# A minibinder against a phosphomevalonate dehydratase small subunit-like protein

The surface covered by the binder centred on a largely hydrophobic helix, with a serine-rich stretch on one side and a strand on the other. It belonged to a bacterial phosphomevalonate dehydratase small subunit-like domain-containing protein. All structures and outcomes here were predicted by computer, and none was tested in the laboratory.

Target sequence: MRGPDRTGTFHLAGSAQGPALVLSQALSFWGGIDVETGDIIDHSHPNLGGNIAGKILVMPSGRGSSSSSSVLAEAIRRGTAPAGIILERPDPILAVGAIVAEFLYEISMPLVVCEISGIVSGDRIAIDLGEDAQAMVSKI

Starting binder: MKTIYEVFKEAFKIVNKRFGLDKDPEYGSKEELRKQIDEAFEAFYSEVKNLSKDKDYSEEFLKNLDEEYKEFKKSREQ

Folding the sequences together gives this model.
Amino acid sequence: MRGPDRTGTFHLAGSAQGPALVLSQALSFWGGIDVETGDIIDHSHPNLGGNIAGKILVMPSGRGSSSSSSVLAEAIRRGTAPAGIILERPDPILAVGAIVAEFLYEISMPLVVCEISGIVSGDRIAIDLGEDAQAMVSKI
Amino acid sequence: MKTIYEVFKEAFKIVNKRFGLDKDPEYGSKEELRKQIDEAFEAFYSEVKNLSKDKDYSEEFLKNLDEEYKEFKKSREQ
């Protein structure tokens, strides 16, 4: 084991892998993301100009905008959402968005709550289902 | 007339506010949080049906959506 092997709790279960994009502060999907492209467009965010599509997005928390659920669900529908999201703190708004997208569009984007320290942007990260529905997060 | 996606967006807003999801959330146990999320999802579907009553959606469309919801709930229980 090297790097960030850990276990966590699923908000929405599933498997995914991809390059990590680690954000130093929370990003609101409402107003912070262009759903057509996956670009980060919040001019106040240090990761302005980055792109979330296909990444394992890692951040401390989401921002608590009630509209972020719909933006996430739309990004999932359009194929511009992350491959998976890892949060340090729970985010029910993003969780509801991901569950609704699975219901409406049959696309599962895993959403995990766990420790995020030690994950560096560019790491290739896998999210997998473990025993007892635990989330397994590993560097691959 | 609202599109179905506008109905979804409105349903999200109603539900997230009803459950206080857009405020400084305080969570007890992981199990309590999971139940809150599950309840919010079920309420989302109820609000979609509620908001759809006043629109020009076909009865067939609404029936198909209800059948999809029932199948989705069964898949989550497995």
């Amino acid at each position: 084991m090297r790097g960030p092997d850990r276990t966590g709790t699923f908000h929405l279960a599933g498997s995914a892998q991809g390059p990590a994009l680690v954000l130093s502060q929370a990003l609101s999907f409402w107003g912070g993301i262009d759903v057509e492209t996956g670009d980060i467009i919040d001019h106040s965010h240090p990761n302005l100009g980055g792109n979330i599509a296909g990444k394992i997005l890692v951040m401390p928390s989401g921002r608590g905008s009630s509209s972020s659920s719909s933006v996430l669900a739309e990004a999932i529908r359009r194929g511009t959402a992350p491959a998976g999201i890892i949060l340090e703190r729970p985010d029910p708004i993003l969780a509801v968005g991901a569950i609704v997208a699975e219901f409406l569009y049959e696309i599962s984007m895993p959403l995990v709550v766990c420790e995020i320290s030690g994950i560096v942007s560019g790491d290739r990260i896998a999210i997998d289902l473990g025993e007892d529905a635990q989330a397994m997060v590993s560097k691959i | 007339m609202k599109t179905i996606y506008e109905v979804f967006k409105e349903a999200f807003k109603i539900v997230n506010k009803r459950f206080g999801l857009d405020k400084d959330p305080e969570y007890g146990s992981k199990e309590e949080l999971r139940k809150q999320i599950d309840e919010a999802f079920e309420a989302f579907y109820s609000e979609v049906k509620n908001l759809s009553k006043d629109k020009d959606y076909s009865e067939e469309f609404l029936k198909n959506l209800d059948e999809e919801y029932k199948e989705f709930k069964k898949s989550r229980e497995q």

The binder had 78 residues and three helices. Helix 1 lay against the target's Ser66, Ser69 and Ser70, helix 2 ran from its Thr9 past Pro92 to Phe103, and helix 3 also met Phe103. Each step modified the current lead, the best design up to that point. Substitutions always refer to the binder.

## Step 1: Asp22→Pro and Tyr69→Lys

Asp22, in the loop after helix 1, touched target Ser66, while Tyr69 in helix 3 rested on target Phe103. The variant was predicted to bind much worse and was dropped. It could not be placed reliably on the target. Proline may have distorted the loop, or lysine may have been a poor replacement for an aromatic partner of Phe103.

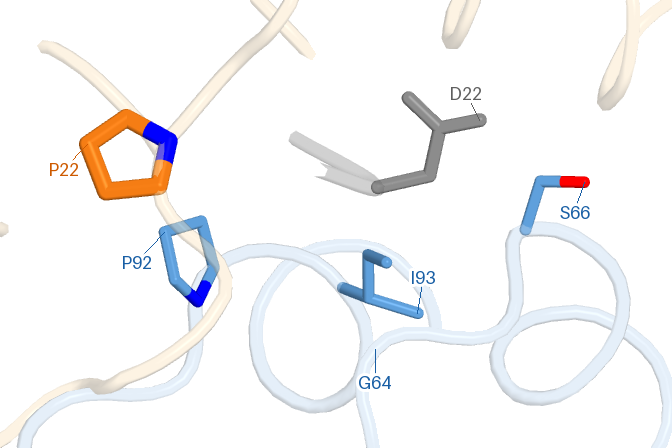
Asp22→Pro overlaid on the earlier pose, with the old side chain gray, the new one orange, and target Gly64, Ser66, Pro92 and Ile93 blue. The close-ups each come from a single predicted structure, whose polar contacts are dashed; the text counts only contacts that most of the models share.

## Step 2: Phe8→Ile and Phe12→Leu

In helix 1, Phe8 contacted target Leu104, and Phe12 spread across target Ser69, Ser70, Ala73, Val96, Gly97 and Val100. The modelled interaction got stronger, and this variant became the current lead. Ile8 kept the Leu104 contact, while Leu12 touched only Ser69 and Ser70. Smaller aliphatic side chains may have let the helix settle more comfortably, though neither substitution could be credited alone.

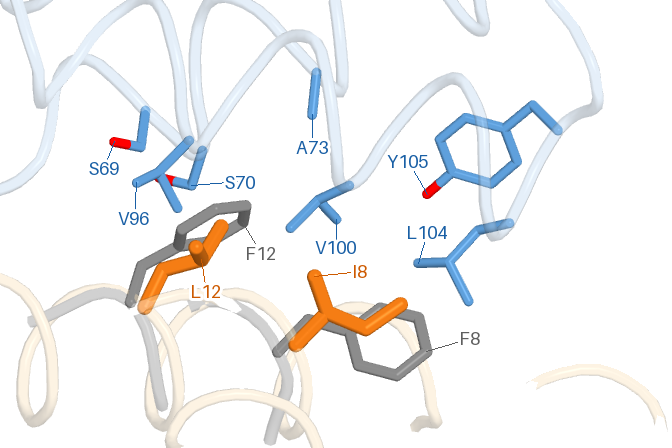
Phe8→Ile and Phe12→Leu near target Ser69, Ser70, Val100 and Leu104.

## Step 3: Lys23→Trp and Phe72→Tyr

Loop residue Lys23 had no lasting contact with the target, whereas Phe72 in helix 3 lay against target Ile99, Glu102 and Phe103. Predicted binding was far worse, so the lead stood. The binder adopted a different pose, in which neither new residue held a contact. The added hydroxyl may have been hard to bury, or tryptophan may have disturbed the loop.

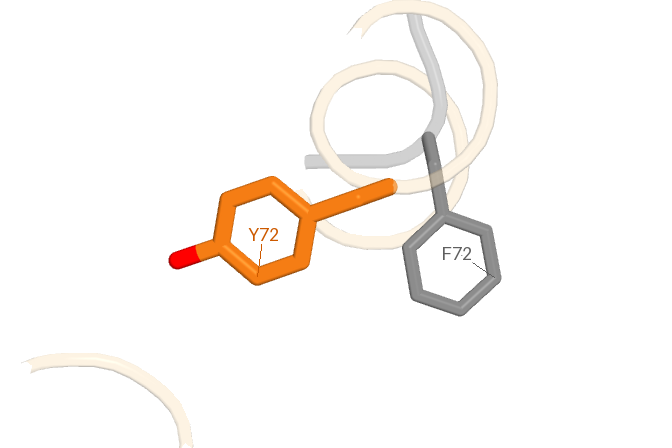
Phe72→Tyr, with the old binder overlaid on the new pose and no target residue near enough to draw.

## Step 4: Lys30→Phe

Lys30, early in helix 2, formed a hydrogen bond with target Thr9. With phenylalanine there, the design was predicted to bind better and took over as the current lead. The ring contacted target Thr9, Phe10, His11, Pro90 and Val113. Elsewhere, binder Arg34 gained a hydrogen bond to the Phe10 backbone, and binder Phe44 reached target Phe103. The patch beside the strand apparently suited nonpolar packing better than a charged amine.

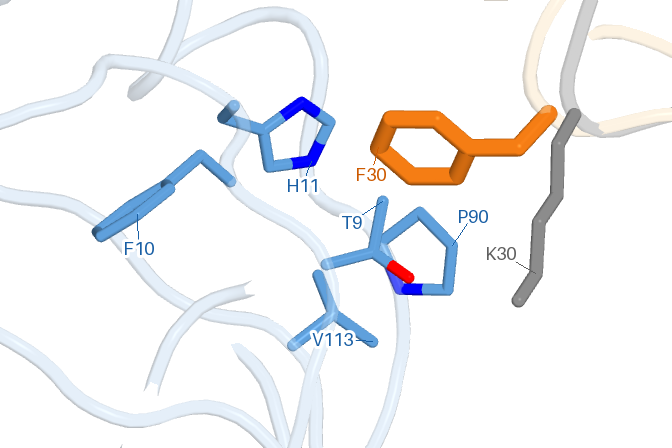
Lys30→Phe among target Thr9, Phe10, His11, Pro90 and Val113.

## Step 5: Lys9→Thr and Phe41→Met

Lys9 in helix 1 touched target Ser70, and Phe41 in helix 2 sat on target Ile99, Val100 and Phe103. The modelled interaction got weaker, and the pair was discarded. Both new residues kept those partners, but other contacts shifted: binder Arg34 lost its backbone hydrogen bond, for example, and binder Ile37 left target Ala95. Flexible methionine may have supported helix 2 less well than a rigid ring, although its effect was not isolated.

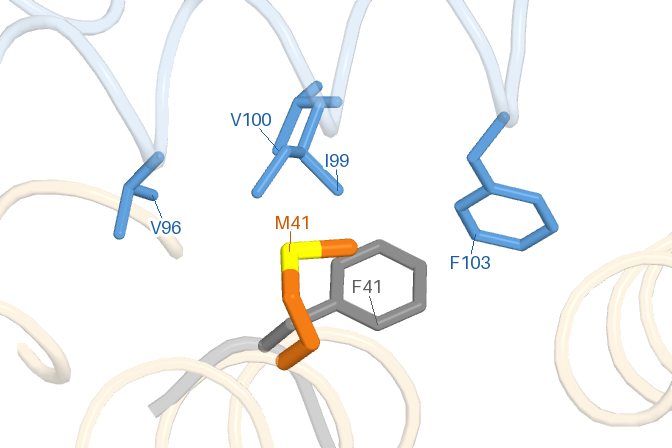
Phe41→Met beside target Val96, Ile99, Val100 and Phe103.

## Step 6: Phe30→Met

Phe30 covered target Thr9, Phe10, His11, Pro90 and Val113. The variant was predicted to bind about as well, and the lead kept phenylalanine. Met30 reached only Thr9 and Pro90, and binder Arg34 lost its hydrogen bond. This suggested that nonpolar character mattered more here than the full reach of the ring.

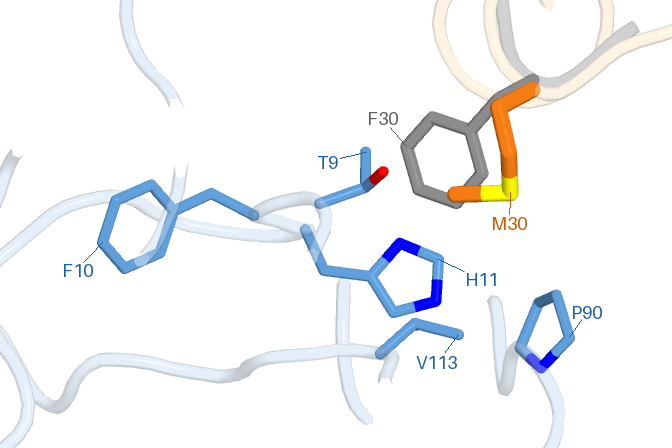
Phe30→Met with target Thr9, Phe10, His11, Pro90 and Val113.

## Step 7: Tyr45→Phe and Glu68→Met

Tyr45 in helix 2 leaned on target Phe103, which Glu68 in helix 3 only grazed. This pair was predicted to bind much worse and was not kept. No dependable pose emerged, so contacts could not explain the result. Both substitutions removed polar groups, which may have helped to orient the two helices.

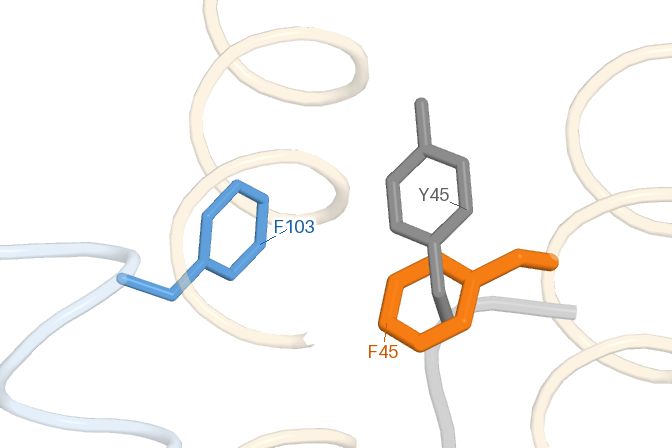
Tyr45→Phe overlaid on the earlier pose, beside target Phe103.

## Step 8: Ile37→Gln and Ala40→Phe

In the middle of helix 2, Ile37 contacted target Pro92 and Ala95, and Ala40 just reached target Val96. The modelled interaction became far weaker, leaving the lead unchanged. The binder's placement was uncertain. A polar amide against nonpolar residues, or a large ring where a methyl group had been, could each have spoiled the fit.

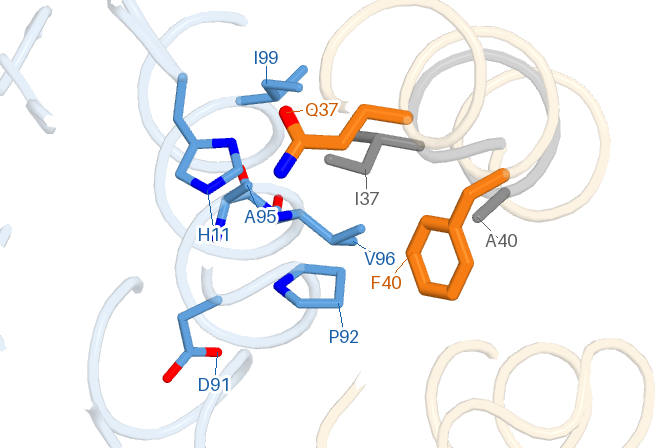
Ile37→Gln and Ala40→Phe overlaid on the earlier pose, near target Pro92, Ala95, Val96 and Ile99.

## Step 9: Ile8→Leu and Asn16→Tyr

Ile8 touched target Leu104. Further along helix 1, Asn16 hydrogen-bonded to target Ser69 and the Ser66 backbone, and also lay against Ile93. Binding was predicted to be much worse, and neither substitution was retained. The variant had no well-defined position on the target. Crowding by tyrosine seemed a likelier cause than the exchange of isomers at position 8, but the two were not separated.

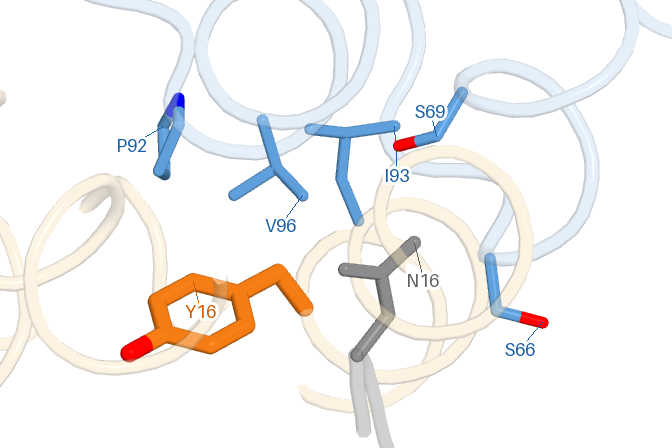
Asn16→Tyr overlaid on the earlier pose, near target Ser66, Ser69, Ile93 and Val96.

## Step 10: Lys13→Tyr

Lys13 in helix 1 brushed target Ser66 and Ser67. The modelled interaction was essentially unchanged, so lysine stayed. Tyr13 made fuller contact with Ser66, but a ring against a small polar residue probably buried little hydrophobic surface.

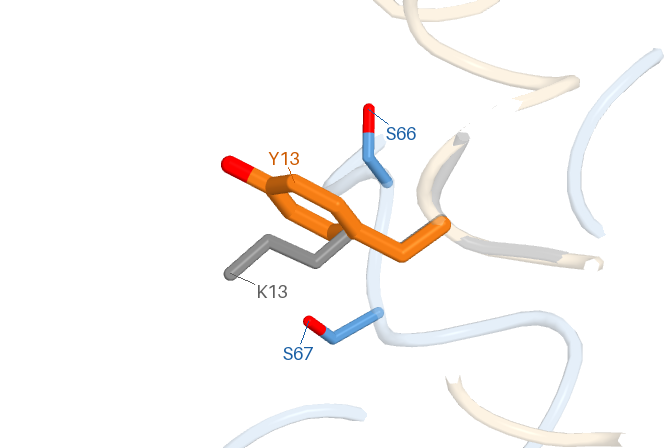
Lys13→Tyr beside target Ser66 and Ser67.

## Step 11: Asn16→Leu and Glu68→Arg

Asn16 hydrogen-bonded to target Ser66 and Ser69 and touched Ile93, while Glu68 made only glancing contact with target Phe103. The variant was predicted to bind better and became the current lead.

Leu16 gave up the hydrogen bonds and nestled against target Ser66, Ile93 and Val96. Arg68 hydrogen-bonded to the backbone of target Glu102 and Phe103 and lay along Phe103 and Glu106. Carbonyl groups at the end of a helix often lack partners, which makes them good acceptors for arginine. The gain could have come from that pairing, from leucine's nonpolar packing, or from both.

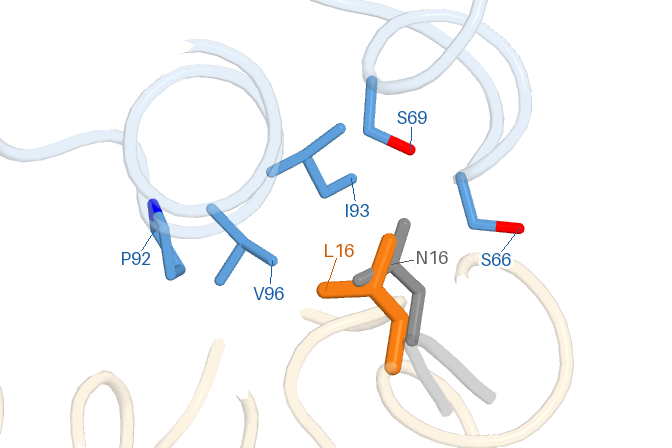
Asn16→Leu among target Ser66, Ser69, Pro92, Ile93 and Val96.

## Step 12: Lys9→Thr and Phe44→Trp

Lys9 contacted target Ser70, and Phe44 in helix 2 covered target Val100, Phe103 and Leu104. Predicted binding stayed about level, and the lead was retained. Both replacements kept the same partners, while binder Arg76 gained a salt bridge to target Glu102 and binder Ile37 lost target Val96. Position 44 appeared to have room for a larger ring. The apparent tolerance of threonine also pointed toward Phe41→Met as the cost in step 5.

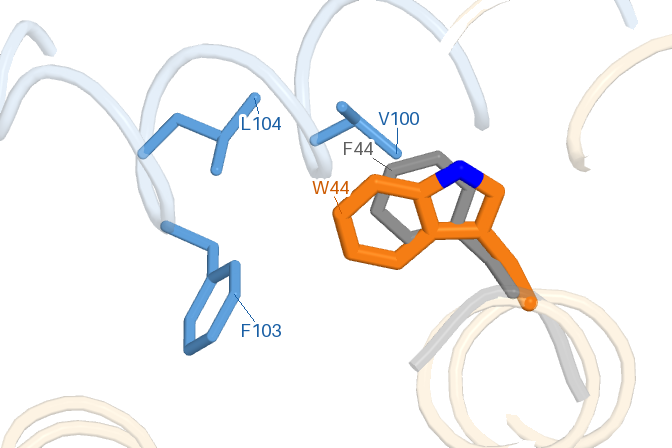
Phe44→Trp against target Val100, Phe103 and Leu104.

## Step 13: Phe30→Glu and Arg68→Lys

Phe30 occupied the patch around target His11 and Pro90, and Arg68 bonded to the backbone of target Glu102 and Phe103. The modelled interaction weakened, and the variant was set aside. Glu30 traded the ring's packing for a hydrogen bond to His11. Lys68 still touched Phe103 and formed a salt bridge with target Glu106, but lost the backbone bonds. The new polar contacts apparently did not make up for what was lost at one or both sites.

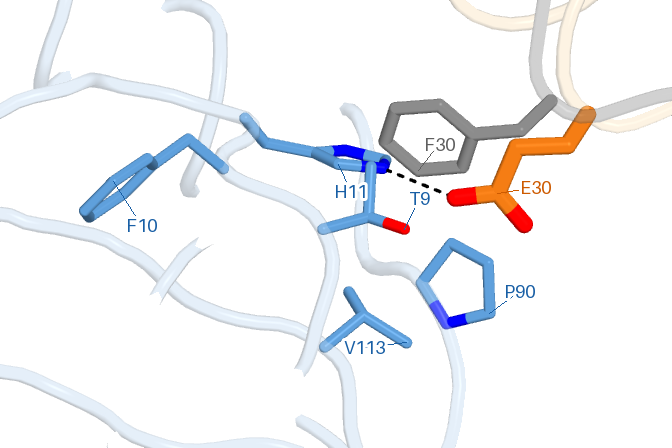
Phe30→Glu with target Thr9, Phe10, His11, Pro90 and Val113.

## Step 14: Asp22→Ala

In the current lead, loop residue Asp22 only skimmed target Ser66 and Ile93. With this single substitution the design was predicted to bind far worse, so aspartate stayed. Ala22 still skimmed Ile93, and so small a change in contacts did not explain the loss. Aspartate often stabilizes turns by bonding to nearby backbone, and such a role would also fit the result with proline in step 1.

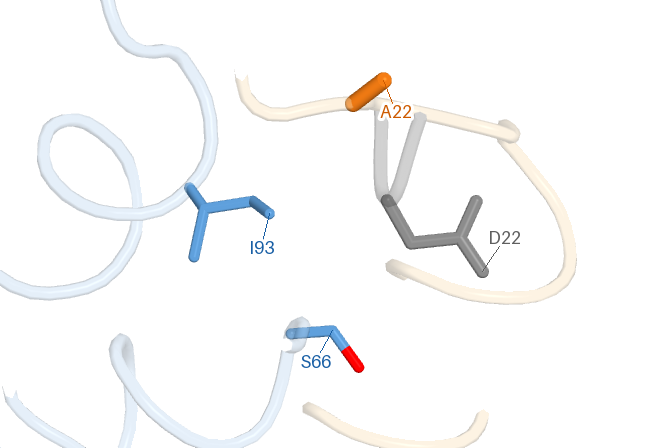
Asp22→Ala near target Ser66 and Ile93.

## Step 15: Arg34→Lys and Lys70→Asn

Arg34 in helix 2 hydrogen-bonded to the backbone of target Phe10, while Lys70 in helix 3 had no regular partner on the target. The modelled interaction hardly changed, and neither substitution was carried forward. Lys34 only grazed Phe10, and Asn70 remained out of contact. As in step 6, the hydrogen bond seemed dispensable.

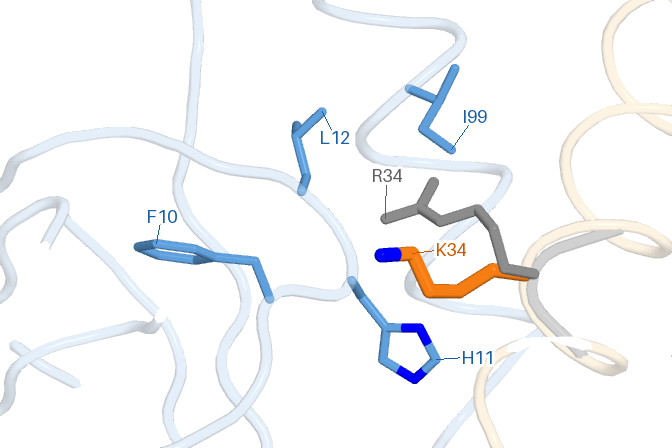
Arg34→Lys beside target Phe10, His11, Leu12 and Ile99.

## Step 16: Phe44→Tyr and Arg68→Glu

Phe44 sat on target Val100, Phe103 and Leu104, and Arg68 engaged the end of the same target helix, next to Glu106. The pair was predicted to bind much worse and was dropped. No trustworthy pose was obtained. Glutamate could not donate arginine's hydrogen bonds, but earlier leads had docked with Glu68, so a tyrosine hydroxyl in a hydrophobic patch probably contributed.

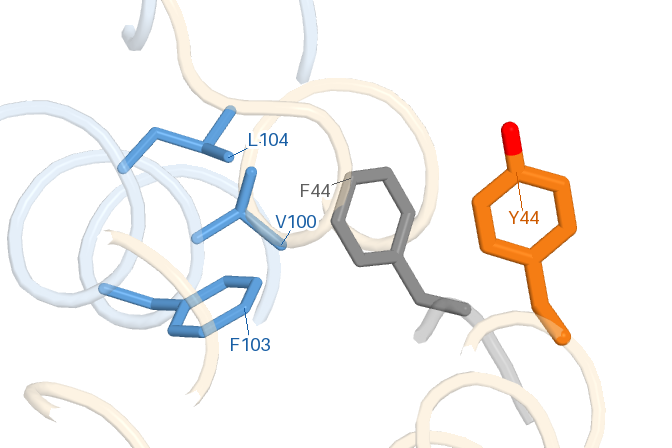
Phe44→Tyr overlaid on the earlier pose, with target Val100, Phe103 and Leu104.

## Step 17: Pro25→Val and Phe44→Val

Loop residue Pro25 rested on target Pro92, and Phe44 spanned target Val100, Phe103 and Leu104. The modelled interaction got much weaker, and the lead stood. Val25 scarcely reached Pro92, and Val44 retained only Val100. Valine was probably too short to replace the ring, though a loop loosened by the loss of proline could also have mattered.

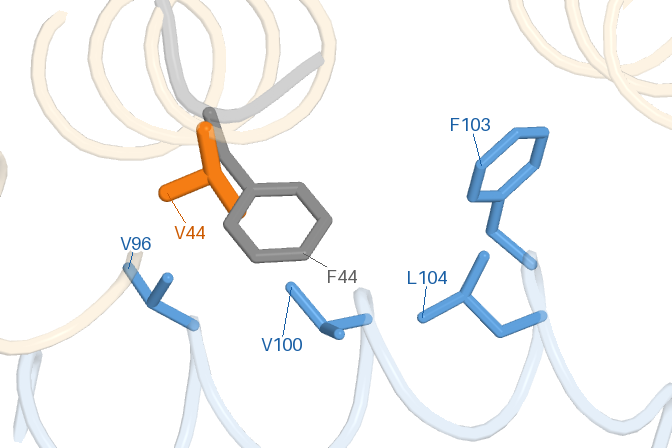
Phe44→Val near target Val96, Val100, Phe103 and Leu104.

## The final design

The best design overall was the lead from step 11, carrying Phe8→Ile, Phe12→Leu, Asn16→Leu, Lys30→Phe and Glu68→Arg. It was predicted to bind far better than the starting binder, and its interface was modelled with confidence.

Final sequence: MKTIYEVIKEALKIVLKRFGLDKDPEYGSFEELRKQIDEAFEAFYSEVKNLSKDKDYSEEFLKNLDERYKEFKKSREQ

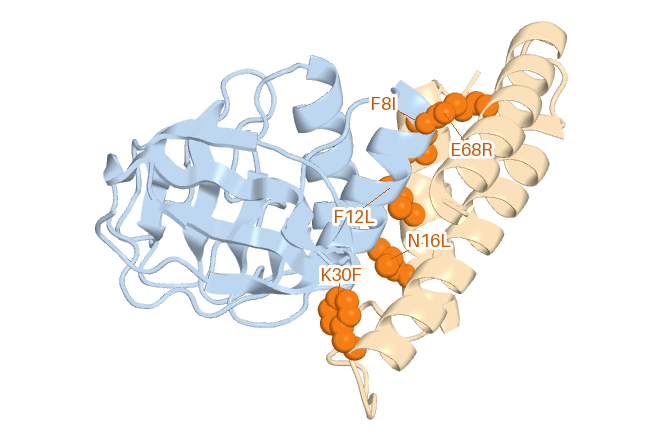
The whole final complex, with the target pale blue, the binder pale orange and the side chains that differ from the start as orange spheres.

## What this target wants from a binder

The predictions favored hydrophobic cover along the target helix from Pro92 to Leu104. Binder Ile37 met its near end, while binder Phe41, Phe44, Tyr45, Tyr69 and Phe72 gathered around target Phe103. Position 44 accepted phenylalanine or tryptophan. Every other variant that altered these binder residues fared worse, although each carried a second substitution.

On binder helix 1, the predictions favored medium aliphatic side chains: isoleucine at 8 and leucine at 12 and 16, all introduced in paired substitutions. At one edge of the interface, binder position 30 did best with phenylalanine or methionine. At the other, the favored design used Arg68 to reach the target backbone. Binder positions 13, 34 and 70 tolerated the replacements tried.

The predictions argued against replacing binder Asp22, despite its slight contact with the target, and against charge at position 30. More tentatively, they argued against bulky rings at 16 and 40, a polar residue at 37, methionine at 41, a short side chain at 44, and added hydroxyls at 44 and 72.